The target is a GNAT family N-acetyltransferase from the Terrabacteria group.

Target sequence: MITLVQPHKDLEQEIFDYKAEMIEAGDTELSGCGSLDKYDDYDHWIRHIKTYSNKDTLPEGYVEGSQWVLVDTARNRVLGFVNIRHYLNDFLRNYGGHIGYSIRPSERRKGYAKLQLQLALHHLQSLGVQKALVTCDVANIGSYKTIEACGGVLEDIVYSKEHGHTKRYWITLKK

Starting nanobody, numbered sequentially along its chain: EVQLVESGGGVVQPGGSLRLSCVASRITSKLYWMAWYRQTPGNQRDWLATIKYDGSTKYADSVKGRFTVSRDNAKNTVYLQMNSLRPEDTALYYCRDLVRNYWGQGTLVTVSS

Structure prediction before any mutation:
Amino acid sequence: MITLVQPHKDLEQEIFDYKAEMIEAGDTELSGCGSLDKYDDYDHWIRHIKTYSNKDTLPEGYVEGSQWVLVDTARNRVLGFVNIRHYLNDFLRNYGGHIGYSIRPSERRKGYAKLQLQLALHHLQSLGVQKALVTCDVANIGSYKTIEACGGVLEDIVYSKEHGHTKRYWITLKK
Amino acid sequence: EVQLVESGGGVVQPGGSLRLSCVASRITSKLYWMAWYRQTPGNQRDWLATIKYDGSTKYADSVKGRFTVSRDNAKNTVYLQMNSLRPEDTALYYCRDLVRNYWGQGTLVTVSS
């Protein structure tokens, strides 16, 4: 069974194997990984994601979210990461969107990106979100094809010096 | 910040053996995923072997059966046992911490008759 779960202590090795695999592949930004790029200690990272998932501990100006991993339970293998933001601030409205995600390099081109995005969209729908904003770099062909396959409608492309050219897509969620 | 120091390089005849060590210092947590690479002048670093914290390993086809990677977590050390060495194994050998994305400075191995 392939499903979204929240990180727990039994996933430490798999999550750091994912991080190492991303870095080995040249991806040091780790999209959708809840700042995992900044942590080399699993317990510290777990405290970080819990702080940002609770409105009572969330730093001012930040948006409540939730951190998920896509797991193949038959292989006990982390396939992907998805970070879900429950509403949009100015940064998220322009660059981050409701959903940031990545797929493990060795597990790409197997349909997991589409499945993961569909599961994340279902979670947003359950939170009452009417339209999901999903963004990606213009050069990220795999990502924008995935977004379009999930019903993404391109709003525009925005530019900043820090983030470059970002495609912004809206996906209408059914009531 | 982590520091990685390779040692054990030297000059050896074809068919000989060497054991390289990579010692990590200034670490505040585990050595999760460690790897060995080698580089000849003018070329990219070639991946040779990987070892995870739990001891599981993976090898490049070019060294499978001749090289063995191992680790001693109590000493924060990773080893590369190199057997049946050939002149084409002559290179600068590096270890890499893949979670921290850090490289050692390398140790030179020369295989010549």

Every structure and binding outcome here comes from computation, and none has been measured.

## Step 1: L98N and R100K

Q: In the binder's CDR3 loop, Leu98 rests against the target's Ala20 and Glu24, while Arg100 forms a salt bridge with its Asp40. Is the L98N/R100K variant predicted to retain less affinity than the starting design, our current lead?

A: Yes, it retains less, and it has no reliable pose. A polar Asn may suit Ala20's methyl group poorly, but either swap could be responsible.

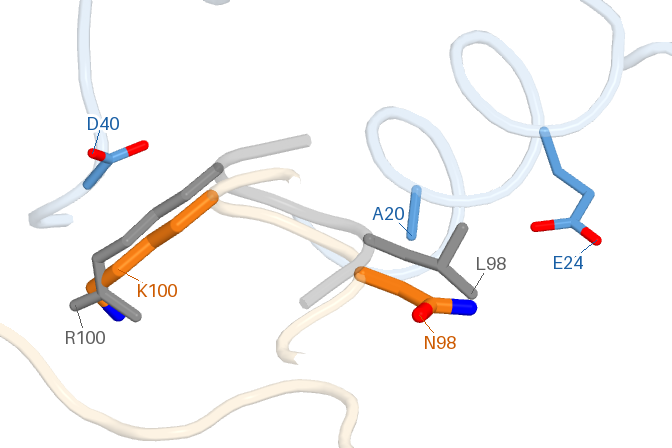
L98N and R100K beside target Ala20, Glu24 and Asp40, with old side chains gray, new ones orange and target residues blue. Only one of the repeated predictions is pictured each time, with dashes for its possible hydrogen bonds; the text follows the consensus of the predictions, so the two can differ.

## Step 2: R96I and L98D

Q: CDR3's Arg96 grazes the target's Ile23 and Glu24, and Leu98 meets Ala20 and Glu24. Would R96I with L98D be a predicted step backward?

A: Yes, modelled binding worsens and the pose is uncertain. Removing a positive charge and adding a negative one near the acidic Glu24 may be unfavorable.

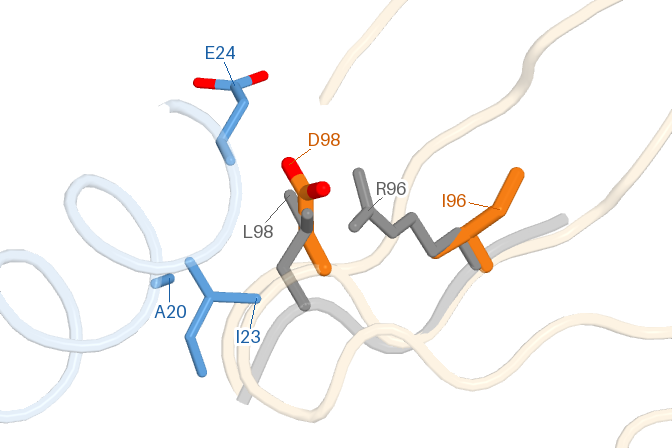
R96I and L98D, laid onto the earlier pose, with target Ala20, Ile23 and Glu24.

## Step 3: R96N

Q: The binder's Arg96 only brushes target Ile23 and Glu24. Is R96N alone likely to gain or lose affinity?

A: It is likely to lose affinity, with no dependable pose. Such light contact explains little, though Arg96 may complement Glu24's charge or support its own loop.

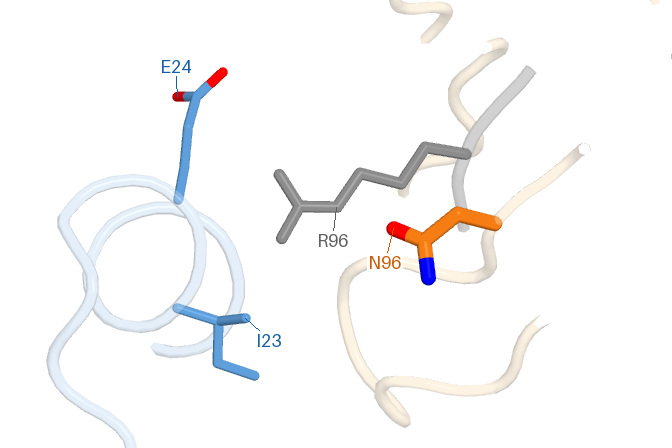
R96N near target Ile23 and Glu24.

## Step 4: L98W

Q: The binder's Leu98 sits against Ala20 and Glu24 on a target helix. How does L98W compare with the current lead in predicted affinity?

A: It falls short, and its placement is unresolved. Trp keeps the position hydrophobic, so its bulky, rigid rings are the likelier problem.

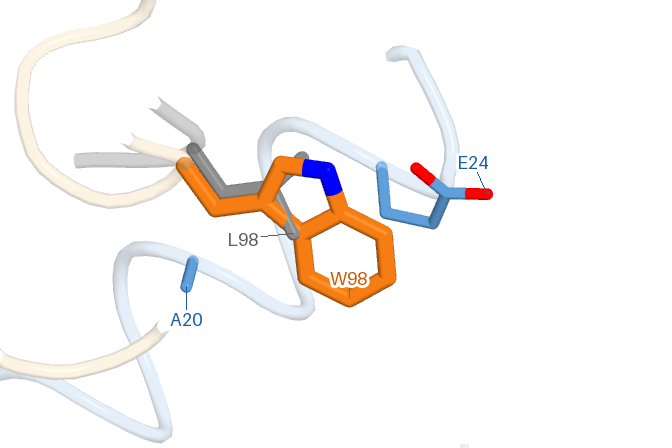
L98W beside target Ala20 and Glu24.

## Step 5: K52Y and D54L

Q: In CDR2, Lys52 forms a salt bridge with the target's Asp17, and Asp54 skims its Gln13. Is the K52Y/D54L variant expected to retain less affinity than the current lead?

A: Yes, it retains less, with no clear pose. Tyr cannot pair charges with Asp17, and Leu makes the edge of the interface greasier, so either could contribute.

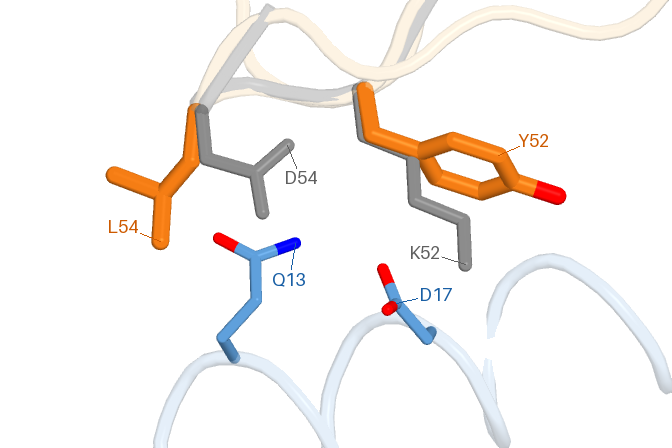
K52Y and D54L, laid onto the earlier pose, with target Gln13 and Asp17.

## Step 6: Y53I and R96K

Q: CDR2's Tyr53 lightly touches target Gln13, as CDR3's Arg96 does Ile23 and Glu24. Would Y53I with R96K be a predicted step backward?

A: Yes, computed binding worsens and the pose is doubtful. Lys keeps the charge and Ile gives up an aromatic ring, but these faint contacts do not explain the loss.

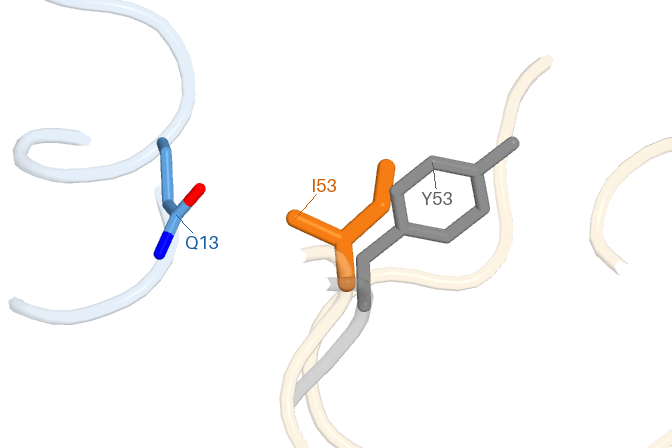
Y53I beside target Gln13.

## Step 7: V99T and R100N

Q: CDR3's Val99 nestles against the target's Phe16 and Lys19, and Arg100 pairs with its Asp40. Is V99T with R100N likely to gain or lose affinity?

A: It is likely to lose affinity, and no trustworthy pose emerges. Thr puts a hydroxyl near the nonpolar ring of Phe16, a plausible cost that cannot be separated from the effect of R100N.

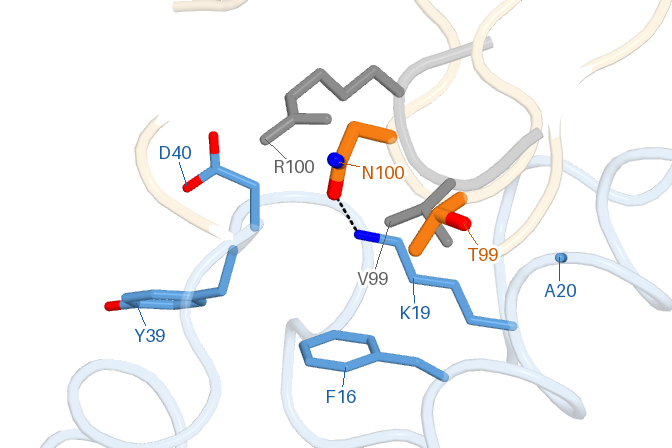
V99T and R100N with target Phe16, Lys19, Ala20, Tyr39 and Asp40.

## Step 8: V99Q

Q: The binder's Val99 contacts target Phe16 and Lys19. How does V99Q compare with the current lead in predicted affinity?

A: It falls short, without a settled pose. Together with the Thr variant, this suggests that the surface around Phe16 prefers a compact, nonpolar partner.

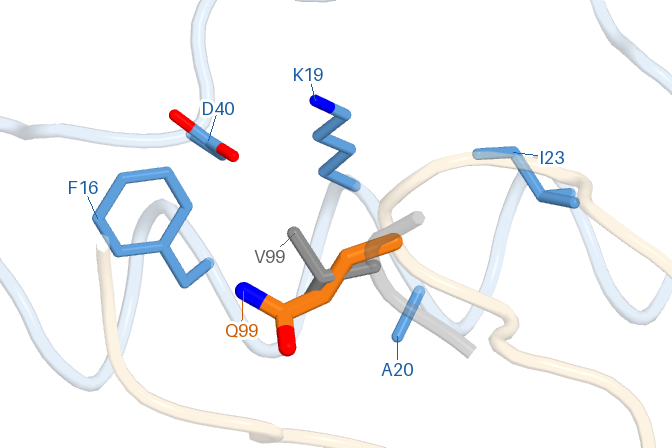
V99Q among target Phe16, Lys19, Ala20, Ile23 and Asp40.

## Step 9: Y32I and L98M

Q: CDR1's Tyr32 hydrogen-bonds to target Glu12 and lies against both it and Phe16, while Leu98 meets Ala20 and Glu24. Is the Y32I/L98M variant predicted to retain less affinity than the current lead?

A: Yes, it retains less, and the pose is unreliable. Ile has neither a ring nor a polar group, and Met is more flexible than Leu. Either difference could matter.

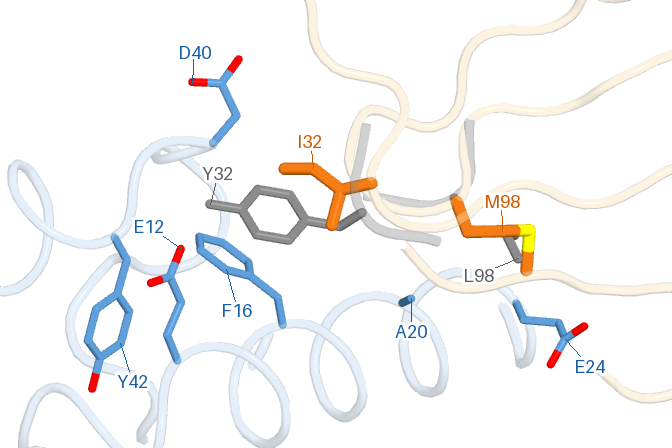
Y32I and L98M, laid onto the earlier pose, with target residues including Glu12, Phe16, Ala20 and Glu24.

## Step 10: T28V and R100D

Q: CDR1's Thr28 just reaches the target's Asp40, the salt-bridge partner of Arg100. Would T28V with R100D be a predicted step backward?

A: Yes, modelled binding worsens, leaving the pose in doubt. Repulsion between the new Asp and Asp40 is a reasonable guess, although T28V may share the blame.

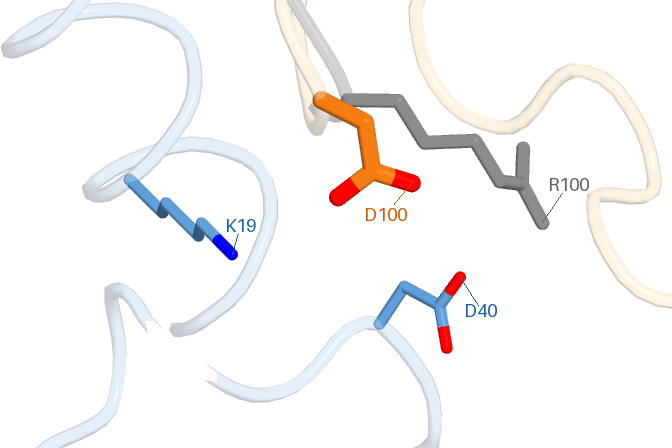
R100D, laid onto the earlier pose, with target Lys19 and Asp40.

## Step 11: Y53W

Q: The binder's Tyr53 makes only glancing contact with target Gln13. Is Y53W likely to gain or lose affinity?

A: It is likely to gain affinity, and this variant becomes the current lead. Trp53 still only grazes Gln13. Elsewhere, the binder's Val99 picks up target Asp40, and its Trp33 leaves target Glu21. The larger ring may adjust how the binder sits, but the contacts offer no clear explanation.

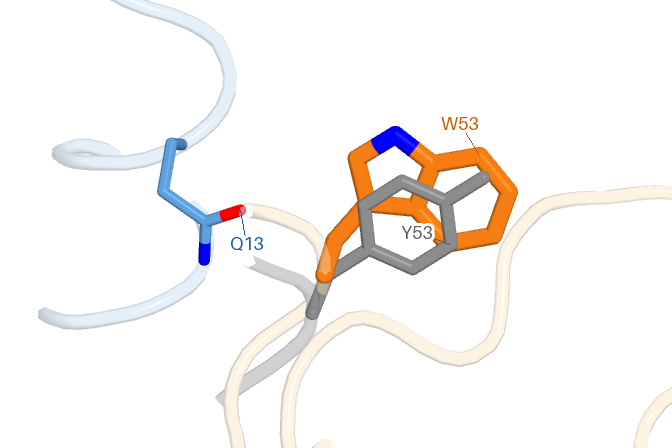
Y53W beside target Gln13.

## Step 12: Y32V

Q: The binder's Tyr32 hydrogen-bonds to target Glu12 and leans on Phe16. How does Y32V compare with the current lead in predicted affinity?

A: It falls far short, with no credible pose. Like Ile earlier, Val is branched and nonpolar, which suggests that this site favors a ring, a polar group or both.

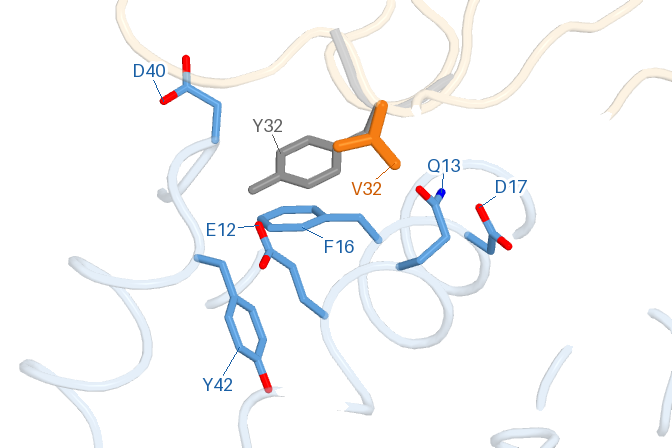
Y32V, laid onto the earlier pose, with target residues including Glu12, Gln13, Phe16 and Asp17.

## Step 13: R100K

Q: The binder's Arg100 lies against target Asp40 and forms a salt bridge with it. Is the R100K variant expected to retain less affinity than the current lead?

A: Yes, it retains far less, and the pose is unresolved. Positive charge alone is apparently not enough here. The flexible Lys chain may fit poorly where Arg's flat tip could settle.

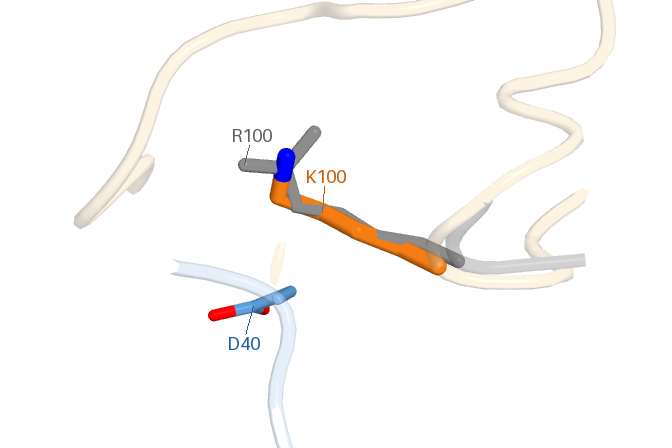
R100K beside target Asp40.

## Step 14: K30R and L98I

Q: CDR1's Lys30 forms a salt bridge with target Glu12, and Leu98 rests on Ala20 and Glu24. Would K30R with L98I be a predicted step backward?

A: No, it is a step forward in the model, and both swaps enter the current lead. Arg30 keeps the Glu12 bridge, while Ile98 touches Ala20 and Ile23.

The binder's Trp33 gains target Glu21 and Glu24, and its Thr50 hydrogen-bonds to Glu24. Its Lys52 loses Asp17, salt bridge included, and Tyr32 stops packing against Glu12. The binder seems to shift toward Glu24, though this step cannot credit either swap.

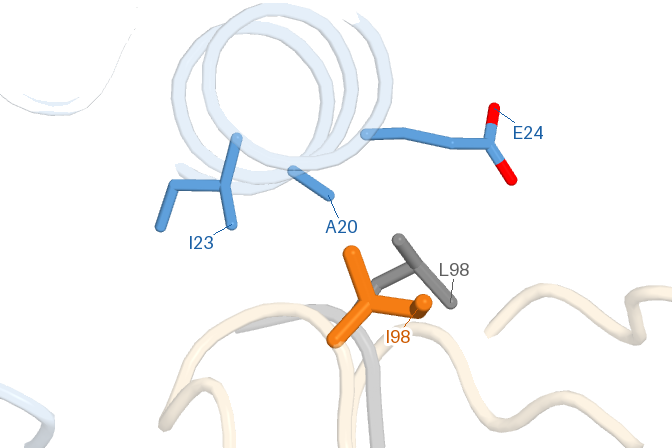
L98I with target Ala20, Ile23 and Glu24.

## Step 15: W53F and I98S

Q: The binder's Trp53 now lies against target Gln13, and Ile98 against Ala20 and Ile23. Is W53F with I98S likely to gain or lose affinity?

A: It is likely to lose a great deal, and its placement is uncertain. Phe is smaller than Trp and cannot donate a hydrogen bond, while Ser offers little to a hydrophobic patch. Both may contribute.

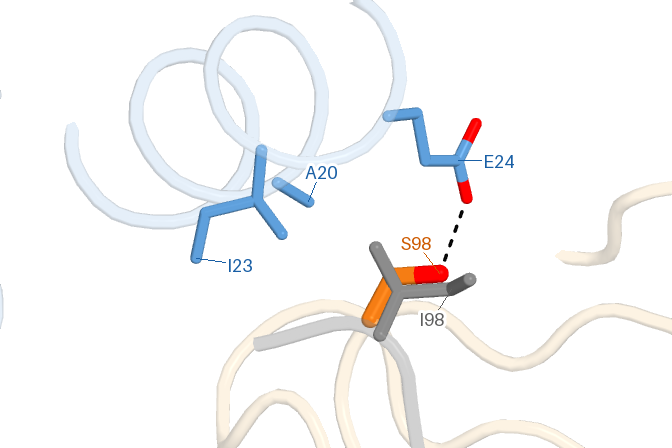
I98S with target Ala20, Ile23 and Glu24.

## Step 16: I98L

Q: The binder's Ile98 touches target Ala20 and Ile23. How does I98L compare with the current lead in predicted affinity?

A: It outperforms the current lead and replaces it. Leu98 meets Ala20 and Glu24 again, and may fit the helix better because it branches farther from the backbone. The gain comes even though Arg30 loses its bridge to target Glu12, Trp33 leaves Glu24 and Val99 leaves Ala20.

This design differs from the step 11 lead only by K30R, so that swap appears helpful in itself, for reasons the contacts leave open.

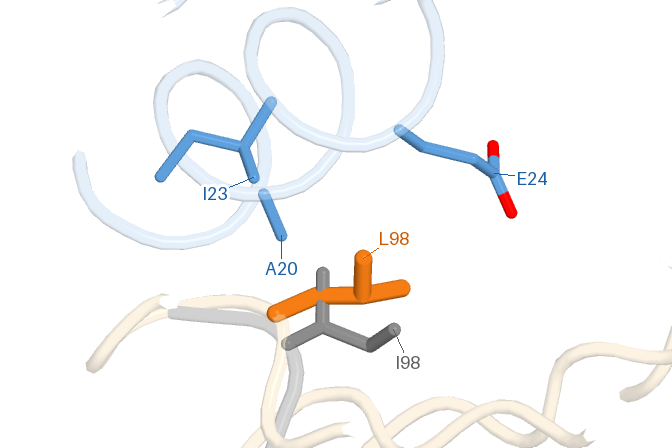
I98L with target Ala20, Ile23 and Glu24.

## Step 17: Y32H and R100A

Q: The binder's Tyr32 hydrogen-bonds to target Glu12 and touches Phe16, while Arg100 pairs with Asp40. Is the Y32H/R100A variant predicted to retain less affinity than the current lead?

A: No, it holds more, and both swaps carry forward. His32 only brushes Gln13 and Phe16, and Ala100 touches Asp40 without a salt bridge. The binder's Trp53 gains a hydrogen bond to target Asp17, Thr50 settles against Glu24, and Val99 stops packing on Lys19.

His keeps a polar ring, which Val and Ile lacked, and little Ala may fit where Lys, Asn and Asp could not. Neither swap can be credited alone, but the old polar links to Glu12 and Asp40 appear dispensable in this combination.

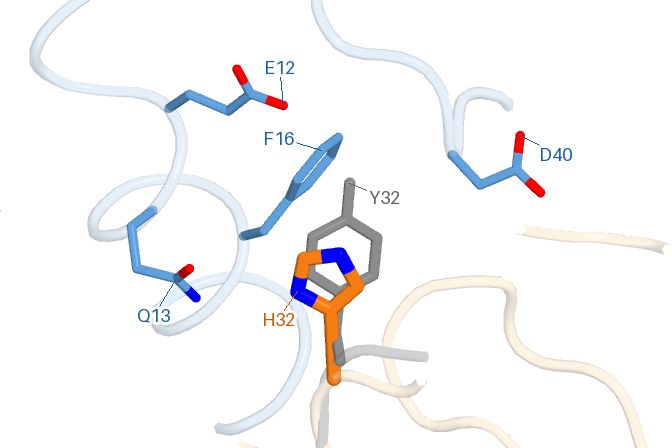
Y32H with target Glu12, Gln13, Phe16 and Asp40.

## Step 18: W53Y

Q: The binder's Trp53 rests on target Gln13 and hydrogen-bonds to Asp17. Would W53Y be a predicted step backward?

A: Yes, computed binding worsens sharply, with no reliable pose, so Trp stays. Its broad rings and NH group probably suit Gln13 and Asp17 in a way Tyr cannot match.

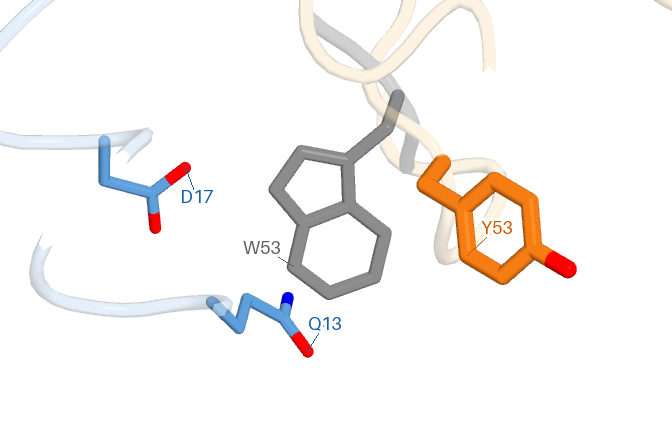
W53Y beside target Gln13 and Asp17.

## What this target wants

The best design is the one from step 17, carrying K30R, Y32H, Y53W and R100A. It is predicted to bind far better than the start, with a confidently modelled interface.

Final sequence: EVQLVESGGGVVQPGGSLRLSCVASRITSRLHWMAWYRQTPGNQRDWLATIKWDGSTKYADSVKGRFTVSRDNAKNTVYLQMNSLRPEDTALYYCRDLVANYWGQGTLVTVSS

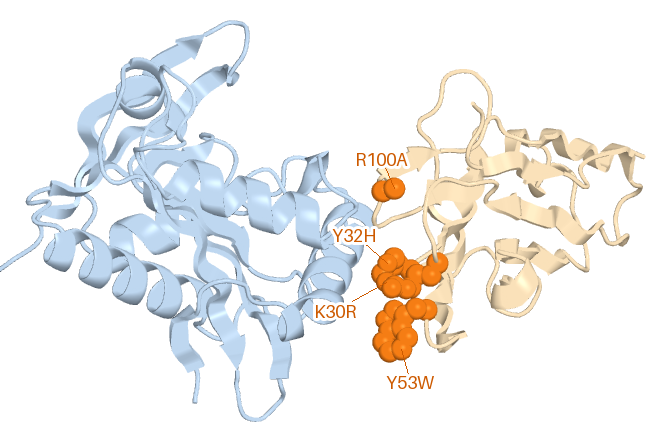
The final complex, with the target pale blue, the binder pale orange and side chains that differ from the start as orange spheres.

The predictions favor a binder that covers the target's helical face from Gln13 to Glu24 and reaches the loop at Asp40. CDR3 supplies compact nonpolar side chains. Leu98 covers Ala20, Ile23 and Glu24, while Val99 meets Phe16 and Asp40 and makes a backbone hydrogen bond with Lys19. Next to them, Ala100 touches Asp40 and the polar Asn101 touches Ile23.

The target's acidic residues take hydrogen-bond donors and positive charge. The binder's Trp33 and Trp53 both bond to Asp17, with Trp33 also covering Ala20 and Glu21, and Trp53 covering Gln13. Thr50 hydrogen-bonds to Glu24, and Lys58 forms a salt bridge with it. Of these binder positions, only 53 was varied, and Trp fared best there.

Away from these main contacts, the predictions favor Arg at binder positions 30 and 96 and a polar ring at 32, with His tested only alongside Ala100. They disfavor Val at 32, Asn at 96, Trp at 98, Gln at 99 and Lys at 100. Paired swaps also caution, less firmly, against polar residues at 98 and added negative charge near the target's Glu24 or Asp40.